User: The target is a helix-turn-helix transcriptional regulator from Pseudomonadota.

Target sequence: MATTLSVRLRRLRKSSSLTMEGLAQAAGISKSYVWELENREVPHLSAKVLVDLAKALGVTIQDLLGEPPPVKASPEDLRFFRKYVGMDRADKDRLRKMVDLFDQPAAKHVARAR

Starting antibody Fv, each chain numbered sequentially: VH: DVQLQESGPGLVKPSQSLSLTCSVTGYSITDESHWNWIRQFPGNKLEWMGYIDYDGDIYYNPSLKNRVSITRDTSKNQFFLKLNSVTAEDTARYYCTRQTDGIGYWGQGTLVTVSA VL: DIVMTQSQKFMSTSVGDRVSITCKASQNVNRFLAWYQQKPGQSPKLLIYSASNRFTGVPDRFTGSGSGTDFTLTINNMKSEDLADYFCQQHINGRITFGAGTKLELK

Model: All structures and binding outcomes here are computational predictions, not measurements.

User: What does heavy-chain D57Y + light-chain F32L+G94P do?

Model: Predicted affinity falls sharply. Originally, heavy-chain D57 forms a salt bridge with target K14, light-chain F32 rests against target S16 and L57, and light-chain G94 hydrogen-bonds to target S15, backbone to backbone. The variant cannot be placed reliably, though proline's missing backbone NH might contribute. The starting design remains the running best.

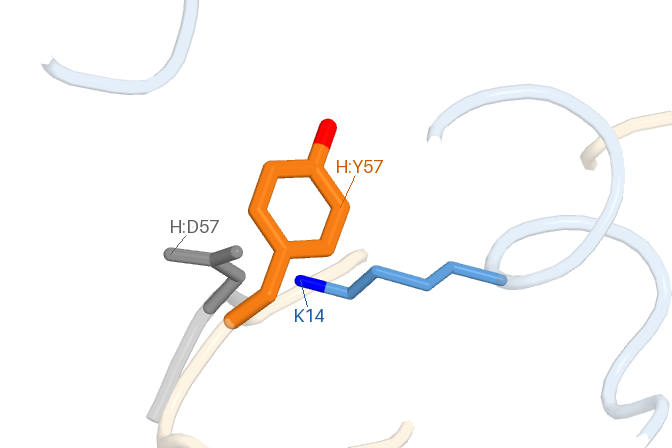
Heavy-chain D57Y overlaid on the earlier pose near target K14, with the old side chain gray, the new orange and the target blue. These views use one predicted model apiece and draw its polar contacts as dashes; the description keeps to bonds found in a majority of the models.

User: And heavy-chain H34D + light-chain F32Y+G94H?

Model: Computed binding goes down. Heavy-chain H34 bonds to target K14's backbone and contacts S15 and S17, whereas aspartate only bonds to S17. That loss may outweigh the tyrosine's new bond to target A56's backbone.

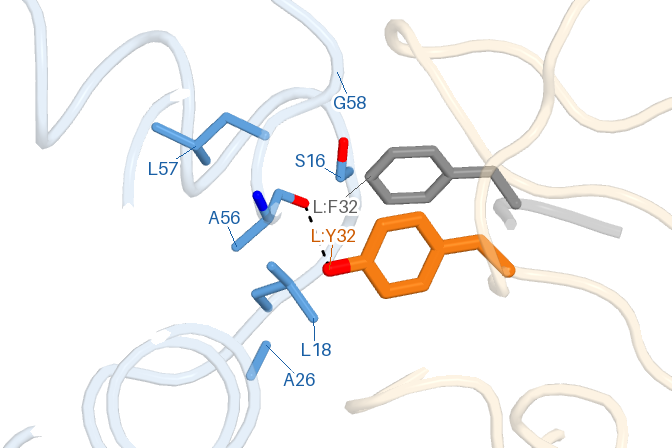
Light-chain F32Y with target S16, L18, A56 and L57.

User: What about heavy-chain H34W+T100A + light-chain N93G?

Model: Predicted affinity rises greatly, making this the running best. Tryptophan keeps the bond to target K14's backbone and lies across K14, S17, L18 and T19, plausibly because its larger ring covers more surface. Light-chain G93 and H91 gain bonds to target S16, while heavy-chain position 100 stays peripheral. No single change can be credited.

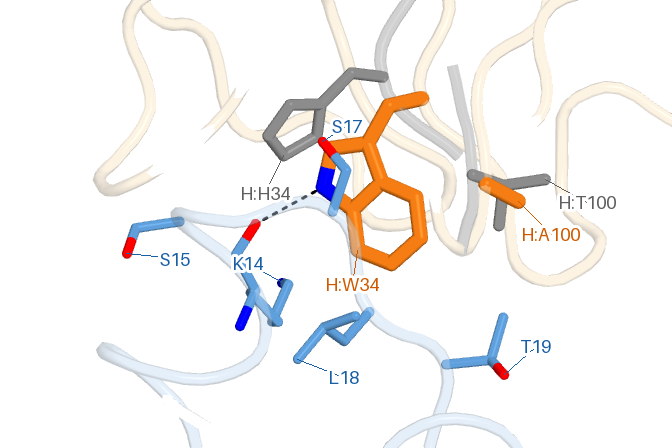
Heavy-chain H34W+T100A with target K14, S17, L18 and T19.

User: How does heavy-chain Y54R+D101Q + light-chain I92V compare with that?

Model: The predicted effect is strongly negative, with no dependable pose. In the running best, heavy-chain D101 hydrogen-bonds to target S17's backbone and to T19's backbone and side chain. Longer glutamine may not fit, though the other changes also alter residues touching target K14 and G58.

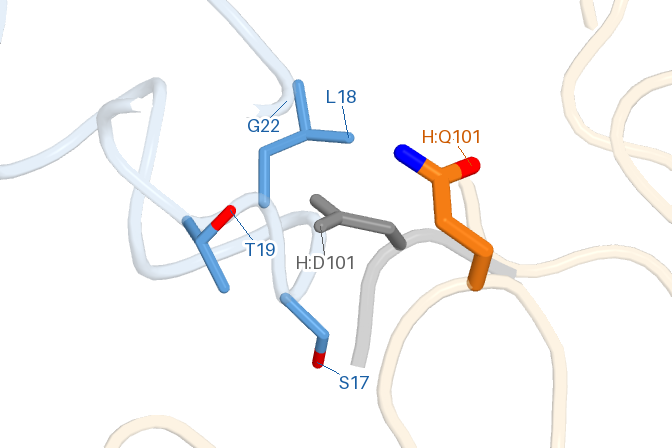
Heavy-chain D101Q overlaid on the earlier pose near target S17 and T19.

User: Heavy-chain D55N + light-chain G93S+G94M?

Model: Computed binding holds about level, and the running best stands. Heavy-chain N55 loses the salt bridge to target K14. Light-chain I92 replaces position 93 in bonding to target S16, and methionine keeps the backbone bond to target S15 while adding packing, perhaps compensating.

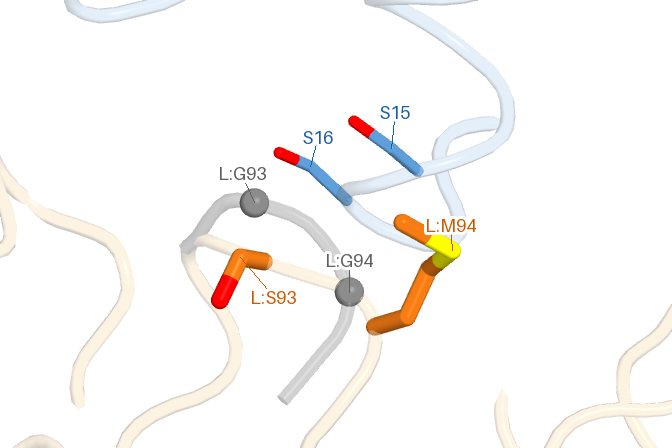
Light-chain G93S+G94M with target S15 and S16.

User: What happens with heavy-chain D101F + light-chain N30L+H91S+G94L?

Model: Predicted affinity falls steeply. The new contacts are uncertain, but phenylalanine cannot reproduce aspartate's side-chain hydrogen bonding at target T19. Light-chain bonds to target K55 and S16 are also at risk.

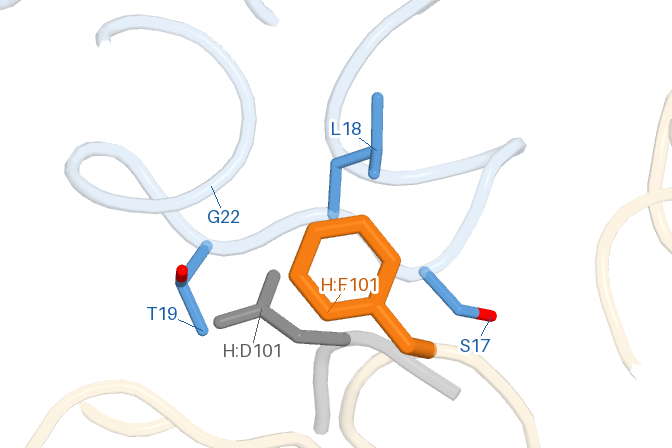
Heavy-chain D101F with target S17, T19 and G22.

User: And heavy-chain E32N+W34Y+Y54G+D57Y?

Model: Computed binding goes far down. Salt bridges from heavy-chain E32 to target R13 and heavy-chain D57 to target K14 disappear, as does heavy-chain Y54's packing. Tyrosine at heavy-chain position 34 bonds to target R13 and L18, apparently without making up the difference.

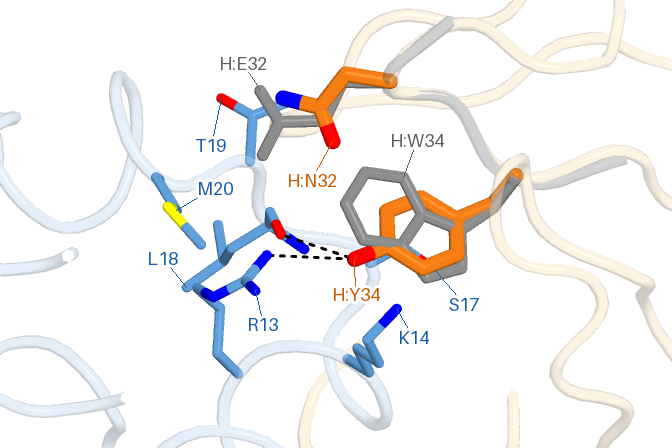
Heavy-chain E32N+W34Y near target R13, K14 and T19, with the old binder overlaid on the new pose.

User: Heavy-chain Y51F+D101W + light-chain I92V?

Model: The predicted effect is large and negative. No trustworthy pose explains it, but tryptophan may be too bulky for aspartate's place beside target S17 and T19. The other two changes are chemically milder.

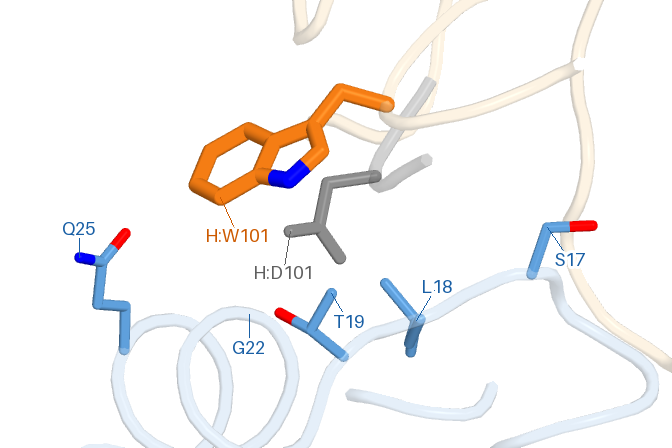
Heavy-chain D101W with target S17, T19 and Q25.

User: What comes of heavy-chain E32D + light-chain F32Y+G93D?

Model: Predicted affinity falls. Heavy-chain D32 loses the salt bridge to target R13, possibly for lack of reach. The pose shifts, and although the tyrosine bonds to target A56, heavy-chain D101 loses its backbone bond to target S17.

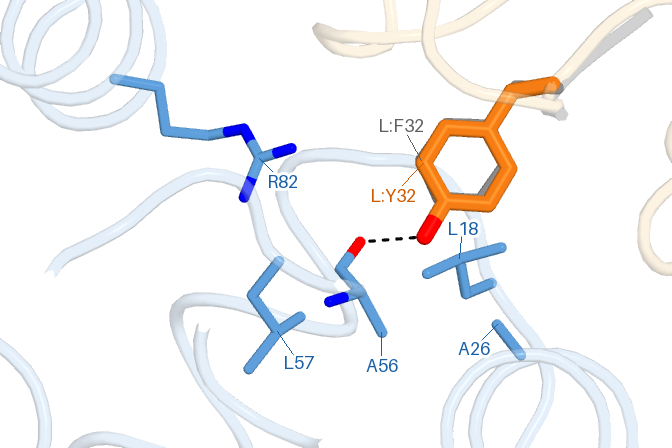
Light-chain F32Y near target L18 and A56, with the old binder overlaid on the new pose.

User: How about heavy-chain Y54F+D57E + light-chain F32D+G93K?

Model: Predicted affinity is essentially unchanged, so nothing carries forward. Phenylalanine and glutamate preserve the packing and salt bridge at target K14. The light chain loses contacts with target S16, K55, L57 and G58, suggesting these matter less.

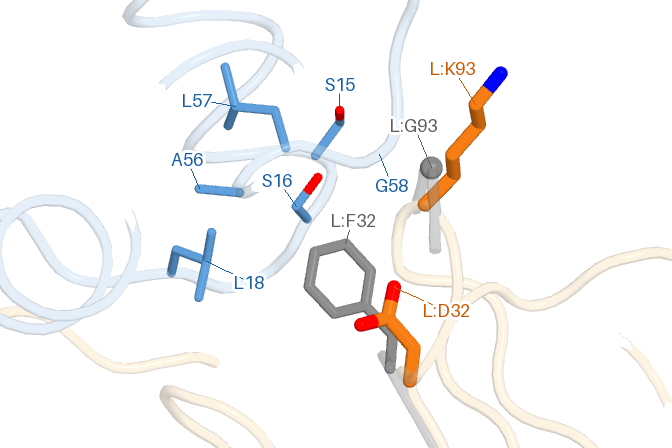
Light-chain F32D+G93K with target S15, S16 and L57.

User: And heavy-chain Y59S+G104S + light-chain R31N+I92S?

Model: Computed binding goes up, and all four changes join the running best. The contacts do not explain why. Three positions have no stable target contact before or after, and light-chain S92 trades packing against target G58 for grazing S15 and S16. Light-chain N30 and G93 even lose hydrogen bonds.

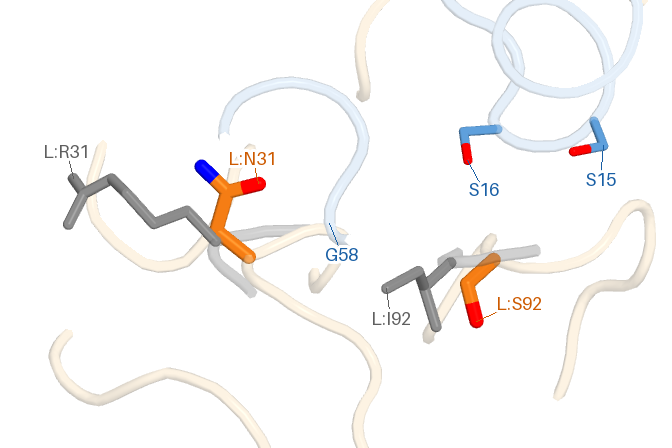
Light-chain R31N+I92S with target S15, S16 and G58.

User: What does heavy-chain E32M+W34Q+Y54Q+D57E do?

Model: Predicted affinity falls a long way. Methionine touches target R13 but cannot pair with its charge, and the glutamines give up most of the rings' packing around target K14, L18 and T19. The bond to target K14's backbone survives, suggesting that it alone is insufficient.

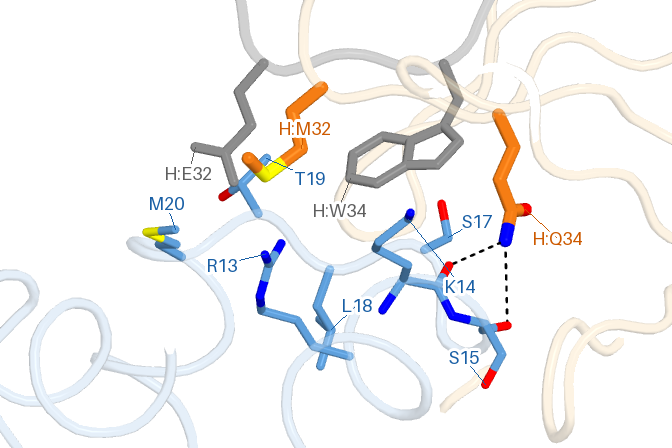
Heavy-chain E32M+W34Q with target R13, K14, S17 and T19.

User: Heavy-chain E32F+Y54Q + light-chain G94W?

Model: This trial's predicted effect is negative. The salt bridge to target R13 goes, and heavy-chain W34's packing moves from target K14, L18 and T19 to S15 and S16. The new tryptophan adds packing against target R11, K14 and S15, seemingly too little to compensate.

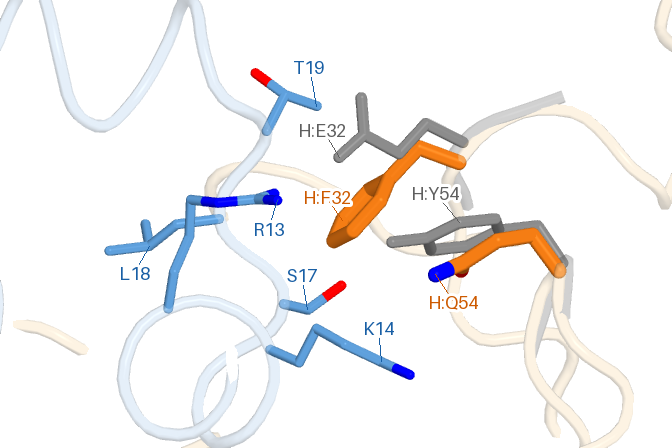
Heavy-chain E32F+Y54Q near target R13, K14 and T19, with the old binder overlaid on the new pose.

User: What about heavy-chain A100G+D101N + light-chain S92L+G93S?

Model: Computed binding goes down. Asparagine retains aspartate's bonds to target S17 and T19, and the other positions remain marginal, so the contacts offer no clear cause. Lost charge or a more flexible loop might contribute.

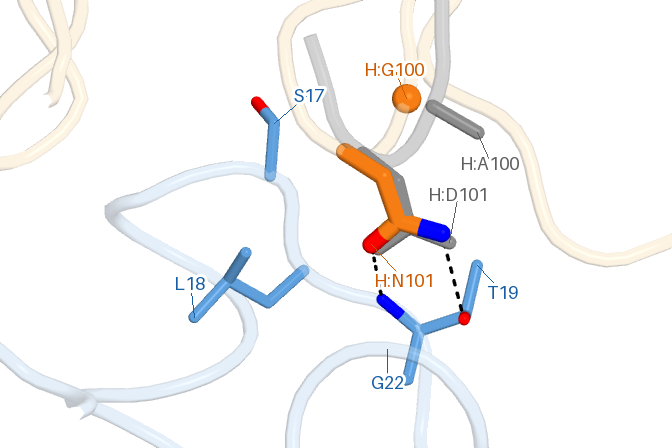
Heavy-chain A100G+D101N with target S17 and T19.

User: And heavy-chain W34Y+Y54D+S59N+D101N?

Model: Predicted affinity falls. Heavy-chain Y34 bonds to target L18's backbone instead of K14's and no longer covers T19, while heavy-chain D54 loses contact with target K14. Heavy-chain N101 keeps its bonds, so reduced aromatic packing is a plausible cause.

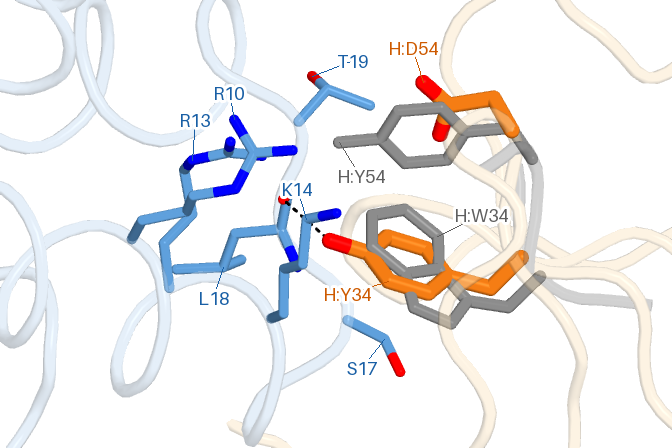
Heavy-chain W34Y+Y54D with target K14, L18 and T19.

User: How does heavy-chain E32H+D57W+D101Y fare?

Model: The predicted effect is severely negative, and the binding geometry is unresolved. The changes remove acids that engage target R13, K14 and T19, and another large residue at heavy-chain position 101 may crowd the site.

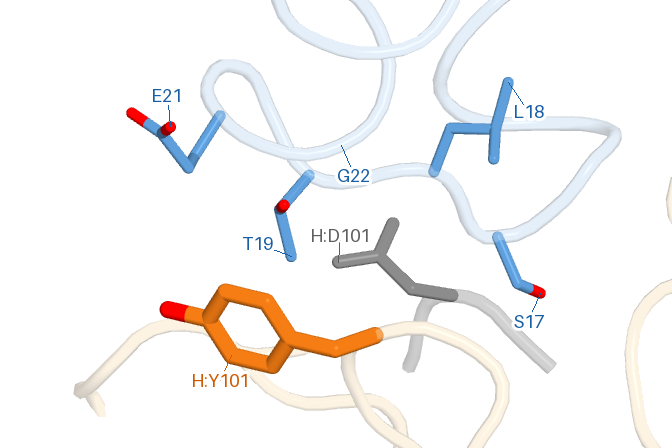
Heavy-chain D101Y overlaid on the earlier pose near target S17, T19 and E21.

User: Heavy-chain Y54K+D57W+D101N + light-chain G93F?

Model: Here computed binding goes down. Target K14 loses both tyrosine packing and a salt bridge, and the added lysine may repel it. The asparagine preserves existing bonds, and the phenylalanine gains a backbone bond to target S15, apparently too little in return.

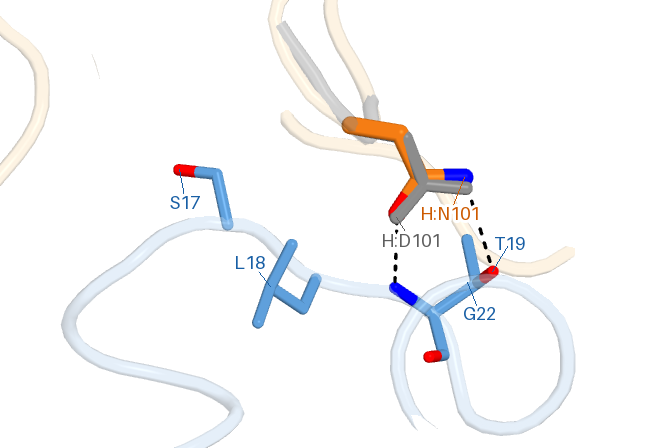
Heavy-chain D101N near target S17 and T19, with the old binder overlaid on the new pose.

User: What happens with heavy-chain W34K + light-chain N30Q+S92L+G93H?

Model: Predicted affinity falls sharply. Lysine hydrogen-bonds to target K14, S15 and S17 but lacks tryptophan's broad packing, and light-chain H91 loses its bond to target S16. New light-chain bonds to target G58 and S15 do not appear to offset this.

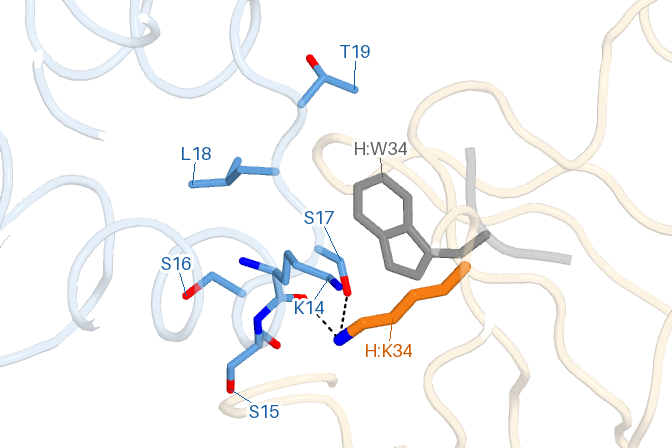
Heavy-chain W34K with target K14, S15, S17 and T19.

User: Which design is best overall?

Model: The one carrying heavy-chain H34W+Y59S+T100A+G104S + light-chain R31N+I92S+N93G, whose predicted affinity is far above the starting design's.

Its sequence: VH: DVQLQESGPGLVKPSQSLSLTCSVTGYSITDESWWNWIRQFPGNKLEWMGYIDYDGDISYNPSLKNRVSITRDTSKNQFFLKLNSVTAEDTARYYCTRQADGISYWGQGTLVTVSA VL: DIVMTQSQKFMSTSVGDRVSITCKASQNVNNFLAWYQQKPGQSPKLLIYSASNRFTGVPDRFTGSGSGTDFTLTINNMKSEDLADYFCQQHSGGRITFGAGTKLELK

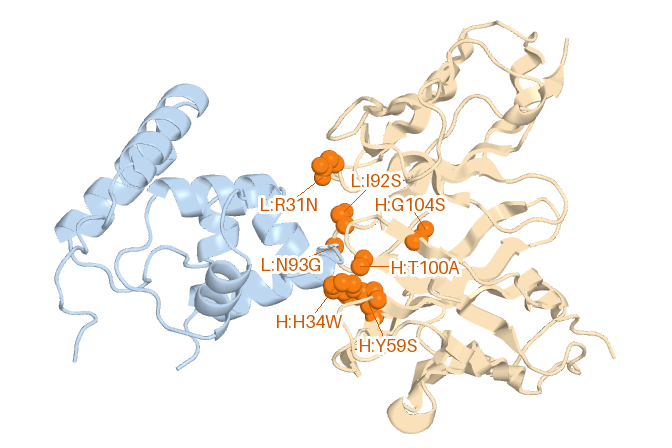
The final complex, with the target pale blue, the binder pale orange and side chains that differ from the start as orange spheres.

User: What does this target want from a binder?

Model: The predictions favor a heavy-chain grip on the target's basic helix and adjoining loop, although grouped changes make each preference an inference. On the heavy chain, they favor E32 reaching target R13, and acids at 53, 55 and 57 around target K14, with D55 also meeting target R10 but seemingly replaceable. They also favor an aromatic ring at heavy-chain 54 against target K14, tryptophan at heavy-chain 34 across target K14 and S17 to T19, and compact aspartate at heavy-chain 101 bonding to target S17 and T19.

The light chain appears more tolerant. Its H91 and G94 bond to the backbone of target S16 and S15, while its N30 and F32 rest against target G58 and L57.

The predictions argue against enlarging heavy-chain D101 or removing its charge, replacing heavy-chain E32 or W34, losing the ring at heavy-chain 54, and possibly putting proline at light-chain 94.